Client: The target is bacterial dodecin: MAVLKVIEVLASSNKSWEQATANAVKEASKTIKNIRSVYVNEQSAVVTGDTVSEFRVNVKITFEVK

The starting nanobody, numbered sequentially along its chain, is: QVQLQESGGGLVQPGGSLRLSCAASGSISSIYAMGWYRQVPGKERELVATIFSNGFTNFADSARGRFTISRGNAKNTVYLQMNNLKPEDTAVYYCWSELKSRRFPRTWGQGTQVTVSS

Predicted starting complex, target first:
């Protein structure tokens, strides 16, 4: 019987929310095996002047523990 | 409320290093992220580095590889270690913090001048 665990990860990128999500998964993968999915809880951004300067995500990463 | 106290700026030669410190006081358990922006006169502030409450970090392309950001053991102080400094790193560096609620604007420090010249 496989157990699924979920962790919350905060991450960002200067380029896009897609890259921020990828960054979250990449960082989690350094210590977590068998990542199965990522769920984006929130997207937010920092605005500097009239441009978006940082793309931020709060995600839940689901992984399998055997 | 969170209050920020910056230190560590100064004059340094090209190739040198500086370590900036930002001490937060007040409701520090409510902090979501801290970091550094810098501003050259006449330009917009630009992101240098961010550290989130979970330890994740982000850097501007100009800083990646040369700067590191870290949090002190008590979680109320953030450090920006700046190595291999270049004249284009000359700016006023502002510490900032964001609360978990994010209903309120960022708290900013007063800024600390970093000057890189021979």
């Amino acid at each position: 019987m496989a157990v699924l665990k979920v962790i919350e990860v905060l991450a960002s990128s200067n380029k896009s929310w897609e890259q921020a999500t990828a960054n979250a998964v990449k960082e989690a993968s350094k210590t977590i095996k068998n990542i199965r999915s990522v769920y984006v809880n929130e997207q937010s951004a920092v605005v500097t002047g009239d441009t978006v300067s940082e793309f931020r995500v709060n995600v839940k990463i689901t992984f399998e523990v055997k | 409320q969170v209050q920020l106290q910056e230190s560590g700026g100064g004059l340094v030669q090209p190739g040198g290093s500086l370590r900036l410190s930002c001490a937060a006081s007040g409701s520090i358990s409510s902090i979501y992220a801290m970091g550094w922006y810098r501003q050259v006169p006449g330009k917009e502030r630009e992101l240098v580095a961010t550290i989130f409450s979970n330890g994740f970090t982000n850097f501007a392309d100009s800083a990646r590889g040369r700067f590191t950001i870290s949090r002190g053991n008590a979680k109320n102080t953030v450090y920006l270690q700046m190595n291999n400094l270049k004249p284009e790193d000359t700016a006023v560096y502002y510490c900032w913090s964001e609360l978990k609620s994010r209903r309120f604007p960022r708290t900013w420090g007063q800024g600390t001048q970093v000057t890189v010249s021979s």

Consultant: All the structures and binding outcomes here come from computer prediction, not from measurement.

Client: How does Phe56Glu/Asn58Tyr, in the binder's CDR2, fare?

Consultant: It is predicted to impair binding, and the candidate has no reliable pose. Phe56 lies against the target's Leu10, Ala11, Asn23 and Glu27, while Asn58 hydrogen-bonds to its Ser12, Asn14 and Glu54. A glutamate could repel Glu27 and a tyrosine could crowd the polar site, but their effects cannot be separated.

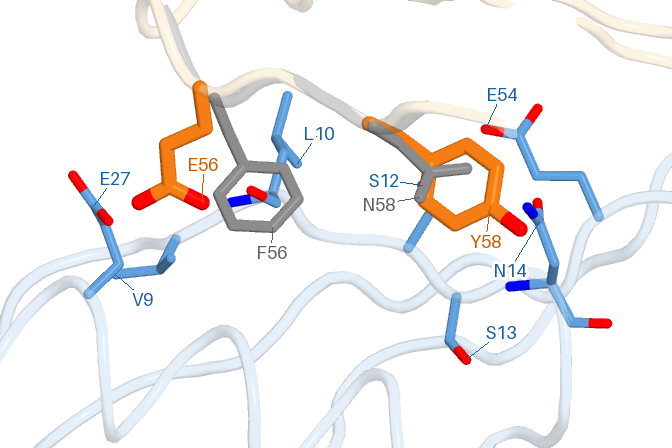
Phe56Glu/Asn58Tyr overlaid on the earlier pose near target Leu10, Ser12, Asn14, Glu27 and Glu54, with old side chains gray, new ones orange and target residues blue. Only one of the repeated predictions is pictured each time, with dashes for its possible hydrogen bonds; the text goes by what most predictions agree on, which may be fewer bonds.

Client: What about Glu98Ile in CDR3?

Consultant: That is computed to be unfavorable, with placement uncertain. Glu98 forms a salt bridge with the target's Arg56, and isoleucine presumably leaves that positive charge without a partner.

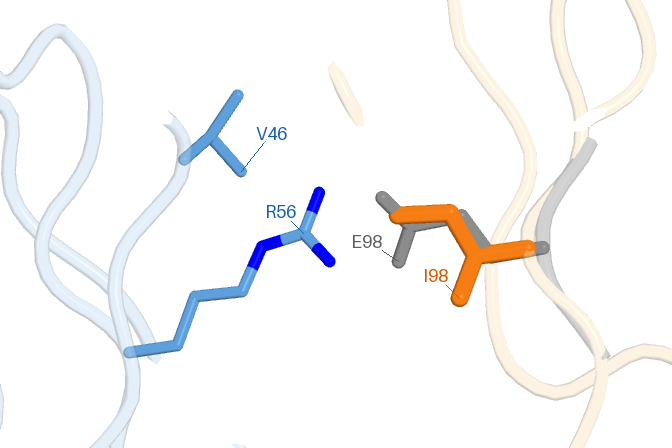
Glu98Ile overlaid on the earlier pose, beside target Val46 and Arg56.

Client: And Arg102His, in the same loop?

Consultant: A predicted loss, without a dependable pose. Arg102 pairs with the target's Glu42, a salt bridge that the shorter, mostly neutral histidine is unlikely to reproduce.

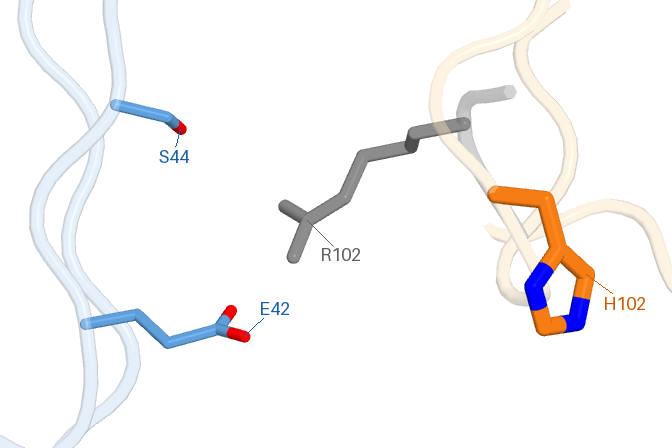
Arg102His overlaid on the earlier pose, near target Glu42 and Ser44.

Client: What does Asn54Leu do in CDR2?

Consultant: It is predicted to impair binding, and no clear arrangement emerges. Asn54 rests against the target's Leu10 and hydrogen-bonds to its backbone. Leucine is similar in size, but its side chain cannot supply that bond.

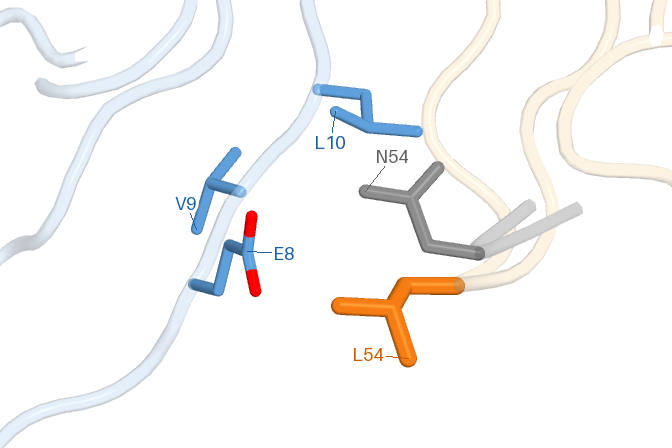
Asn54Leu with target Glu8, Val9 and Leu10.

Client: And Asn54Pro?

Consultant: Proline is also computed to be unfavorable, with the pose unresolved. It too lacks the amide that reaches the target's Leu10 backbone, and it may distort the loop as well.

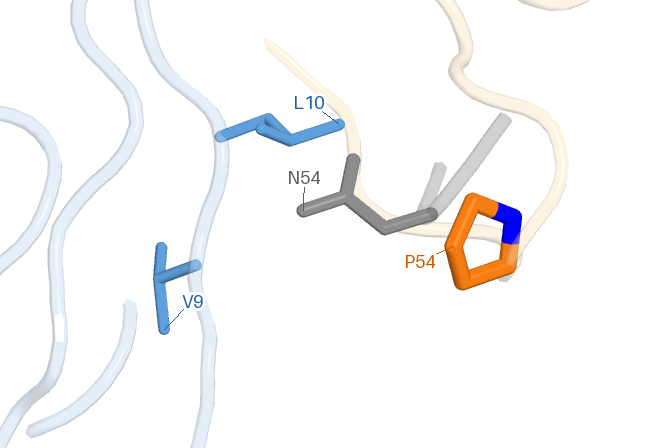
Asn54Pro with target Val9 and Leu10.

Client: How about Phe52Pro/Phe56Leu?

Consultant: The pair brings a predicted loss and no trustworthy pose. Phe52 covers the target's Leu10, Ala11, Ser12 and Arg56, next to the patch under Phe56. Removing both rings probably strips away much of the packing, though neither can be blamed individually.

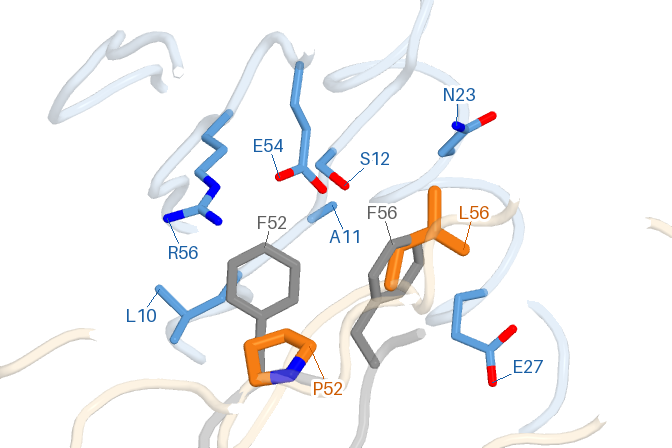
Phe52Pro/Phe56Leu overlaid on the earlier pose, near target Leu10, Ala11, Ser12, Glu27 and Arg56.

Client: What happens with Asn58Gly/Phe59Leu, at the end of CDR2?

Consultant: This candidate is predicted to impair binding, and its position is uncertain. Glycine has no side chain to continue Asn58's hydrogen bonds. Phe59 bonds to the target's Asn14 through its backbone, which leucine could in principle preserve.

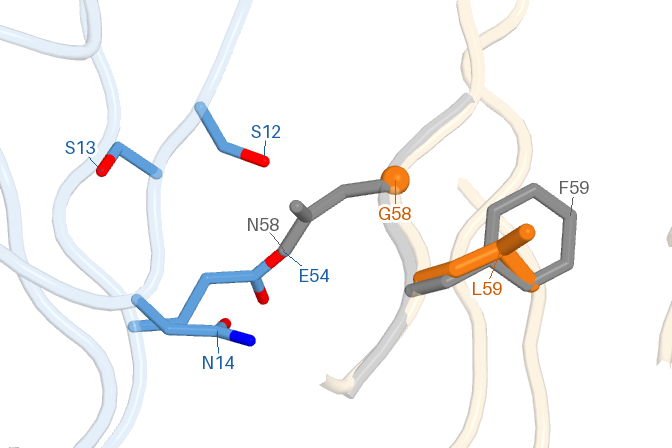
Asn58Gly/Phe59Leu overlaid on the earlier pose, near target Ser12, Asn14 and Glu54.

Client: And Phe56Leu/Glu98Asp?

Consultant: Together they are computed to be unfavorable, yielding no settled pose. Both replacements keep the chemical class but reduce the size. Leucine may cover less of the target around Leu10, and aspartate may fall short of its Arg56; either could be responsible.

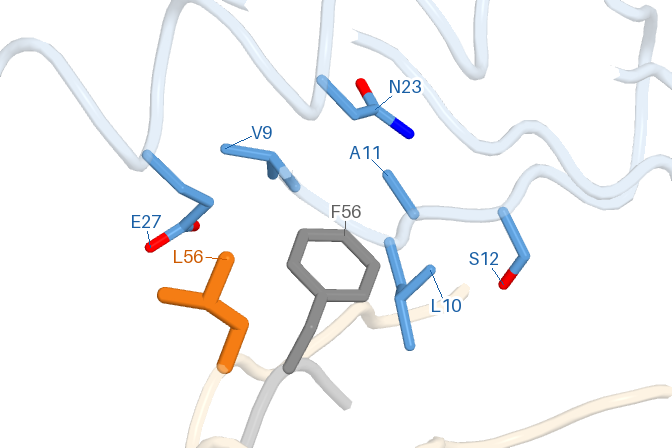
Phe56Leu with target Leu10, Ala11, Asn23 and Glu27.

Client: What of Trp96Asn, at the base of CDR3?

Consultant: It is predicted to improve binding and becomes the template. Trp96 only grazes the target's Arg56, and Asn96 makes no consistent contact. Elsewhere, the binder's framework Glu44 now meets target Gly49, and its Arg106 no longer sits close to the like-charged Arg56. Removing the bulky ring may let the binder settle more comfortably.

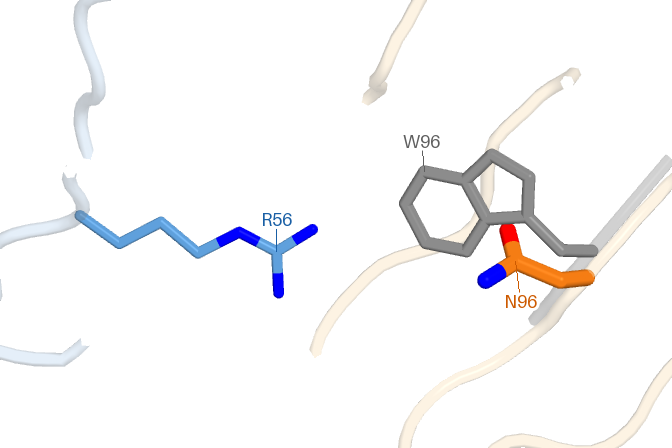
Trp96Asn with target Arg56.

Client: On that template, how does Phe56Thr/Asn58Leu do?

Consultant: The predicted loss is large, and the pose becomes unreliable. In the template, Phe56 also reaches the target's Ser12, and Asn58 retains its hydrogen bonds. Threonine offers much less surface and leucine has no polar group, so both sites plausibly suffer.

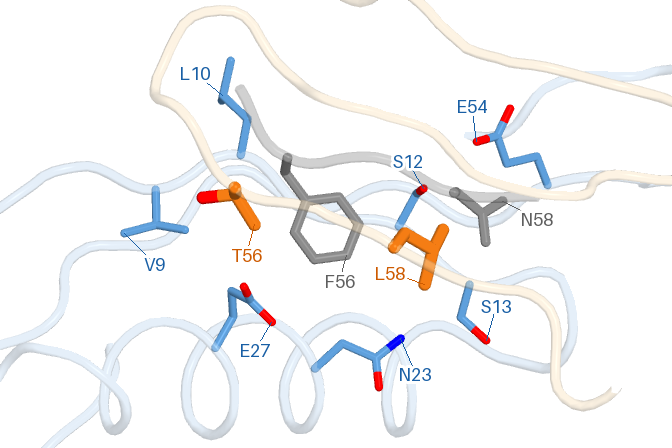
Phe56Thr/Asn58Leu with target Leu10, Ser12, Asn23, Glu27 and Glu54.

Client: And Phe52Tyr/Phe59Ser?

Consultant: That is computed to be strongly unfavorable, with no convincing placement. Tyrosine's hydroxyl may not fit where Phe52 meets the target's Leu10 and Arg56. Serine might instead unsettle the backbone that bonds to target Asn14. The pair leaves the cause open.

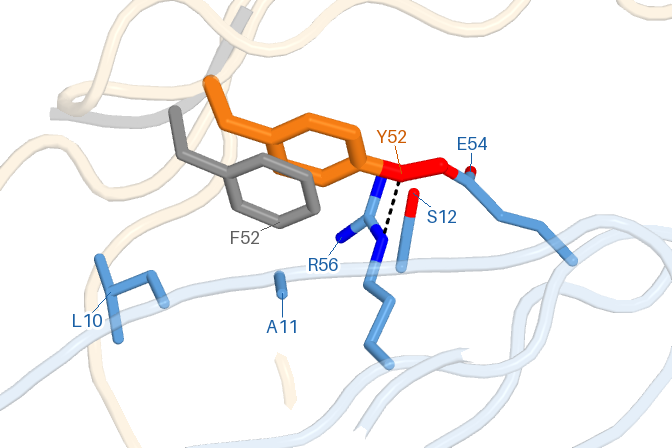
Phe52Tyr with target Leu10, Ala11, Ser12, Glu54 and Arg56.

Client: What about Asn54Lys?

Consultant: It is predicted to impair binding severely, leaving the pose in doubt. Lysine can donate hydrogen bonds, but it is long and charged. Taken with leucine and proline, this suggests that the target's Leu10 backbone suits a short, neutral amide.

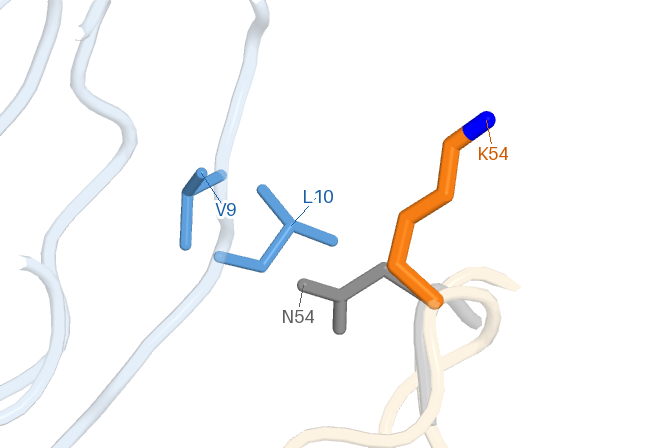
Asn54Lys overlaid on the earlier pose, near target Val9 and Leu10.

Client: How does Phe59Leu fare alone?

Consultant: It gives a large predicted gain and is carried forward in the template. The backbone bond to target Asn14 persists, and the binder's Asp61 now bonds to Asn14 too, while its Asn58 loses the bond to Ser12. The effect seems indirect, and these shifts do not fully explain its size. The earlier loss with Asn58Gly/Phe59Leu now points toward the glycine, although the template differs.

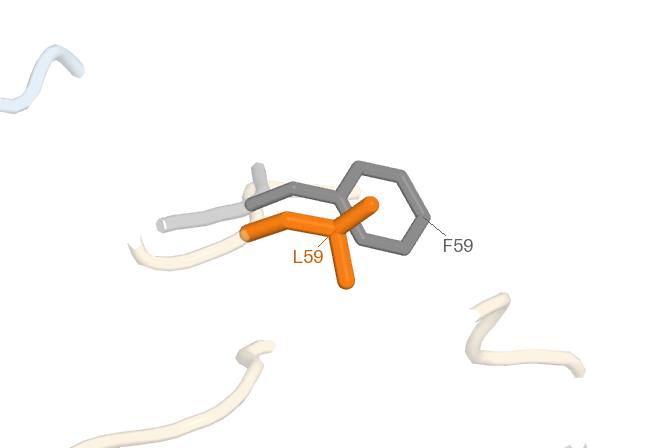
Phe59Leu, with no target residue near enough to be drawn.

Client: What about Tyr32Ile/Arg102Lys, in CDR1 and CDR3?

Consultant: Predicted binding is essentially unchanged, so the template stays. Tyr32 leans on the target's Leu10, which isoleucine merely brushes, and lysine does not maintain Arg102's salt bridge to Glu42. Both contacts appear dispensable here, so a lost bridge may not be the whole explanation for Arg102His.

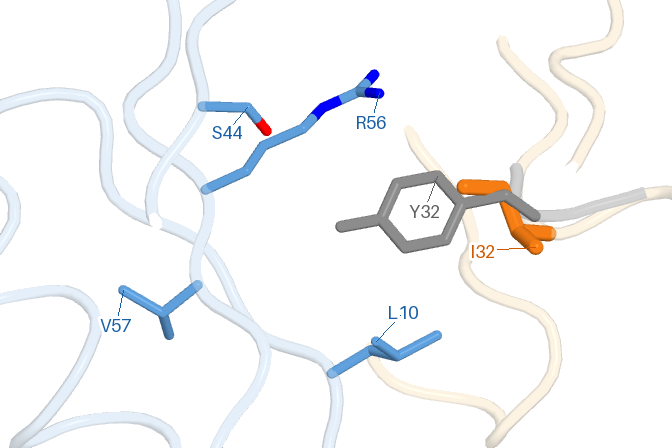
Tyr32Ile with target Leu10, Ser44, Arg56 and Val57.

Client: And Phe56Leu by itself?

Consultant: It is computed to be highly unfavorable, with no secure pose. This isolates position 56, where hydrophobic character alone seems insufficient. The broad, flat ring probably spans from the target's strand at Leu10 to its helix at Asn23 and Glu27 in a way leucine cannot.

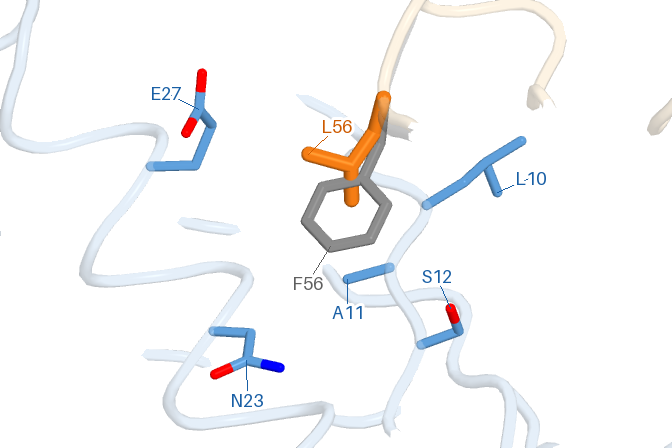
Phe56Leu with target Leu10, Ala11, Ser12, Asn23 and Glu27.

Client: What does Arg103Pro/Phe104His do in CDR3?

Consultant: The pair is predicted to improve binding, and both replacements join the template. Neither original residue holds a lasting contact, nor does Pro103, but His104 lies against the target's Glu42 and hydrogen-bonds to it. A polar ring suits that carboxylate, and proline may steady the loop, so the credit cannot be assigned to one.

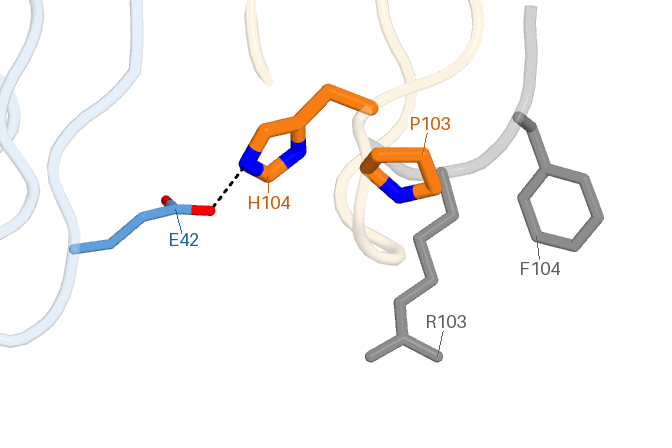
Arg103Pro/Phe104His near target Glu42, with the old binder overlaid on the new pose.

Client: How about Phe52Glu?

Consultant: A large predicted loss follows, with the placement undetermined. Glutamate might pair with the target's Arg56, but it gives up the ring covering Leu10, Ala11 and Ser12 and brings negative charge near target Glu54. Nonpolar packing seems to matter more here.

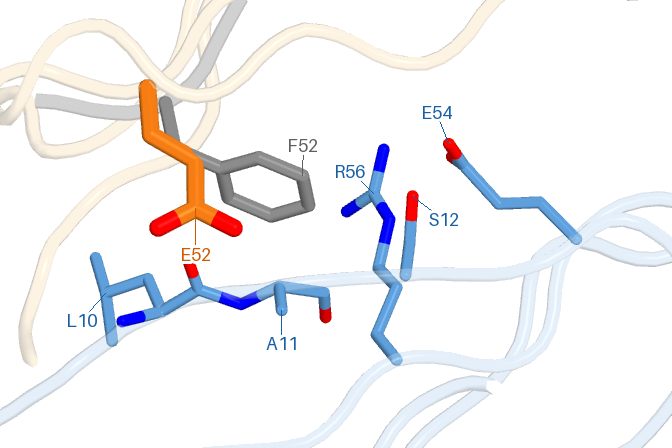
Phe52Glu overlaid on the earlier pose, near target Leu10, Ala11, Ser12, Glu54 and Arg56.

Client: And Ser53Thr, next door?

Consultant: It is computed to be about neutral and is not kept. Serine and threonine both just skim the target's Leu10, so the extra methyl group apparently adds little.

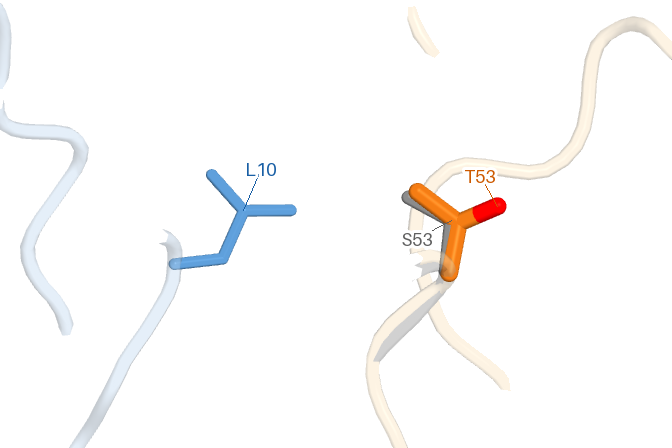
Ser53Thr with target Leu10.

Client: Which design comes out best overall?

Consultant: The one carrying Phe59Leu/Trp96Asn/Arg103Pro/Phe104His, with a confidently modelled interface and a large predicted gain over the start. Its sequence is: QVQLQESGGGLVQPGGSLRLSCAASGSISSIYAMGWYRQVPGKERELVATIFSNGFTNLADSARGRFTISRGNAKNTVYLQMNNLKPEDTAVYYCNSELKSRPHPRTWGQGTQVTVSS

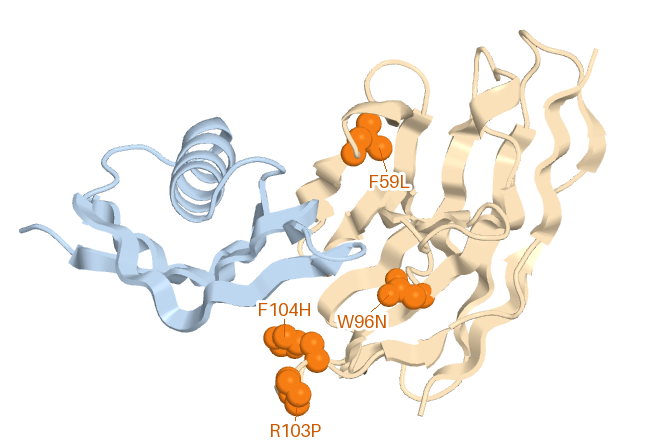
The whole final complex, with the target pale blue, the binder pale orange and side chains that differ from the start as orange spheres.

Client: So what does this target want from a binder?

Consultant: The predictions favor a CDR2 with phenylalanines at 52 and 56, covering the target's Leu10 to Ser12 and reaching its helix. They favor asparagine at 54 for the target's Leu10 backbone, and probably at 58 for its Asn14 and Glu54, although 58 is never replaced alone. The binder's Thr50 and Asp61 add hydrogen bonds to the same two residues.

In CDR3, they favor Glu98 opposite the target's Arg56, and His104, accompanied by Pro103, alongside Arg102 at the target's Glu42. Leucine at 59 and asparagine at 96 are preferred to the original aromatic residues, apparently through indirect effects, while positions 32 and 53 look more tolerant.

The replacements to avoid are those that shrink or charge the rings at 52 and 56, remove the amides at 54 and 58, take the acid from 98, or put histidine at 102. The binder's Arg106 is again near the target's Arg56 in the final model, so further positive charge there is also expected to be unhelpful.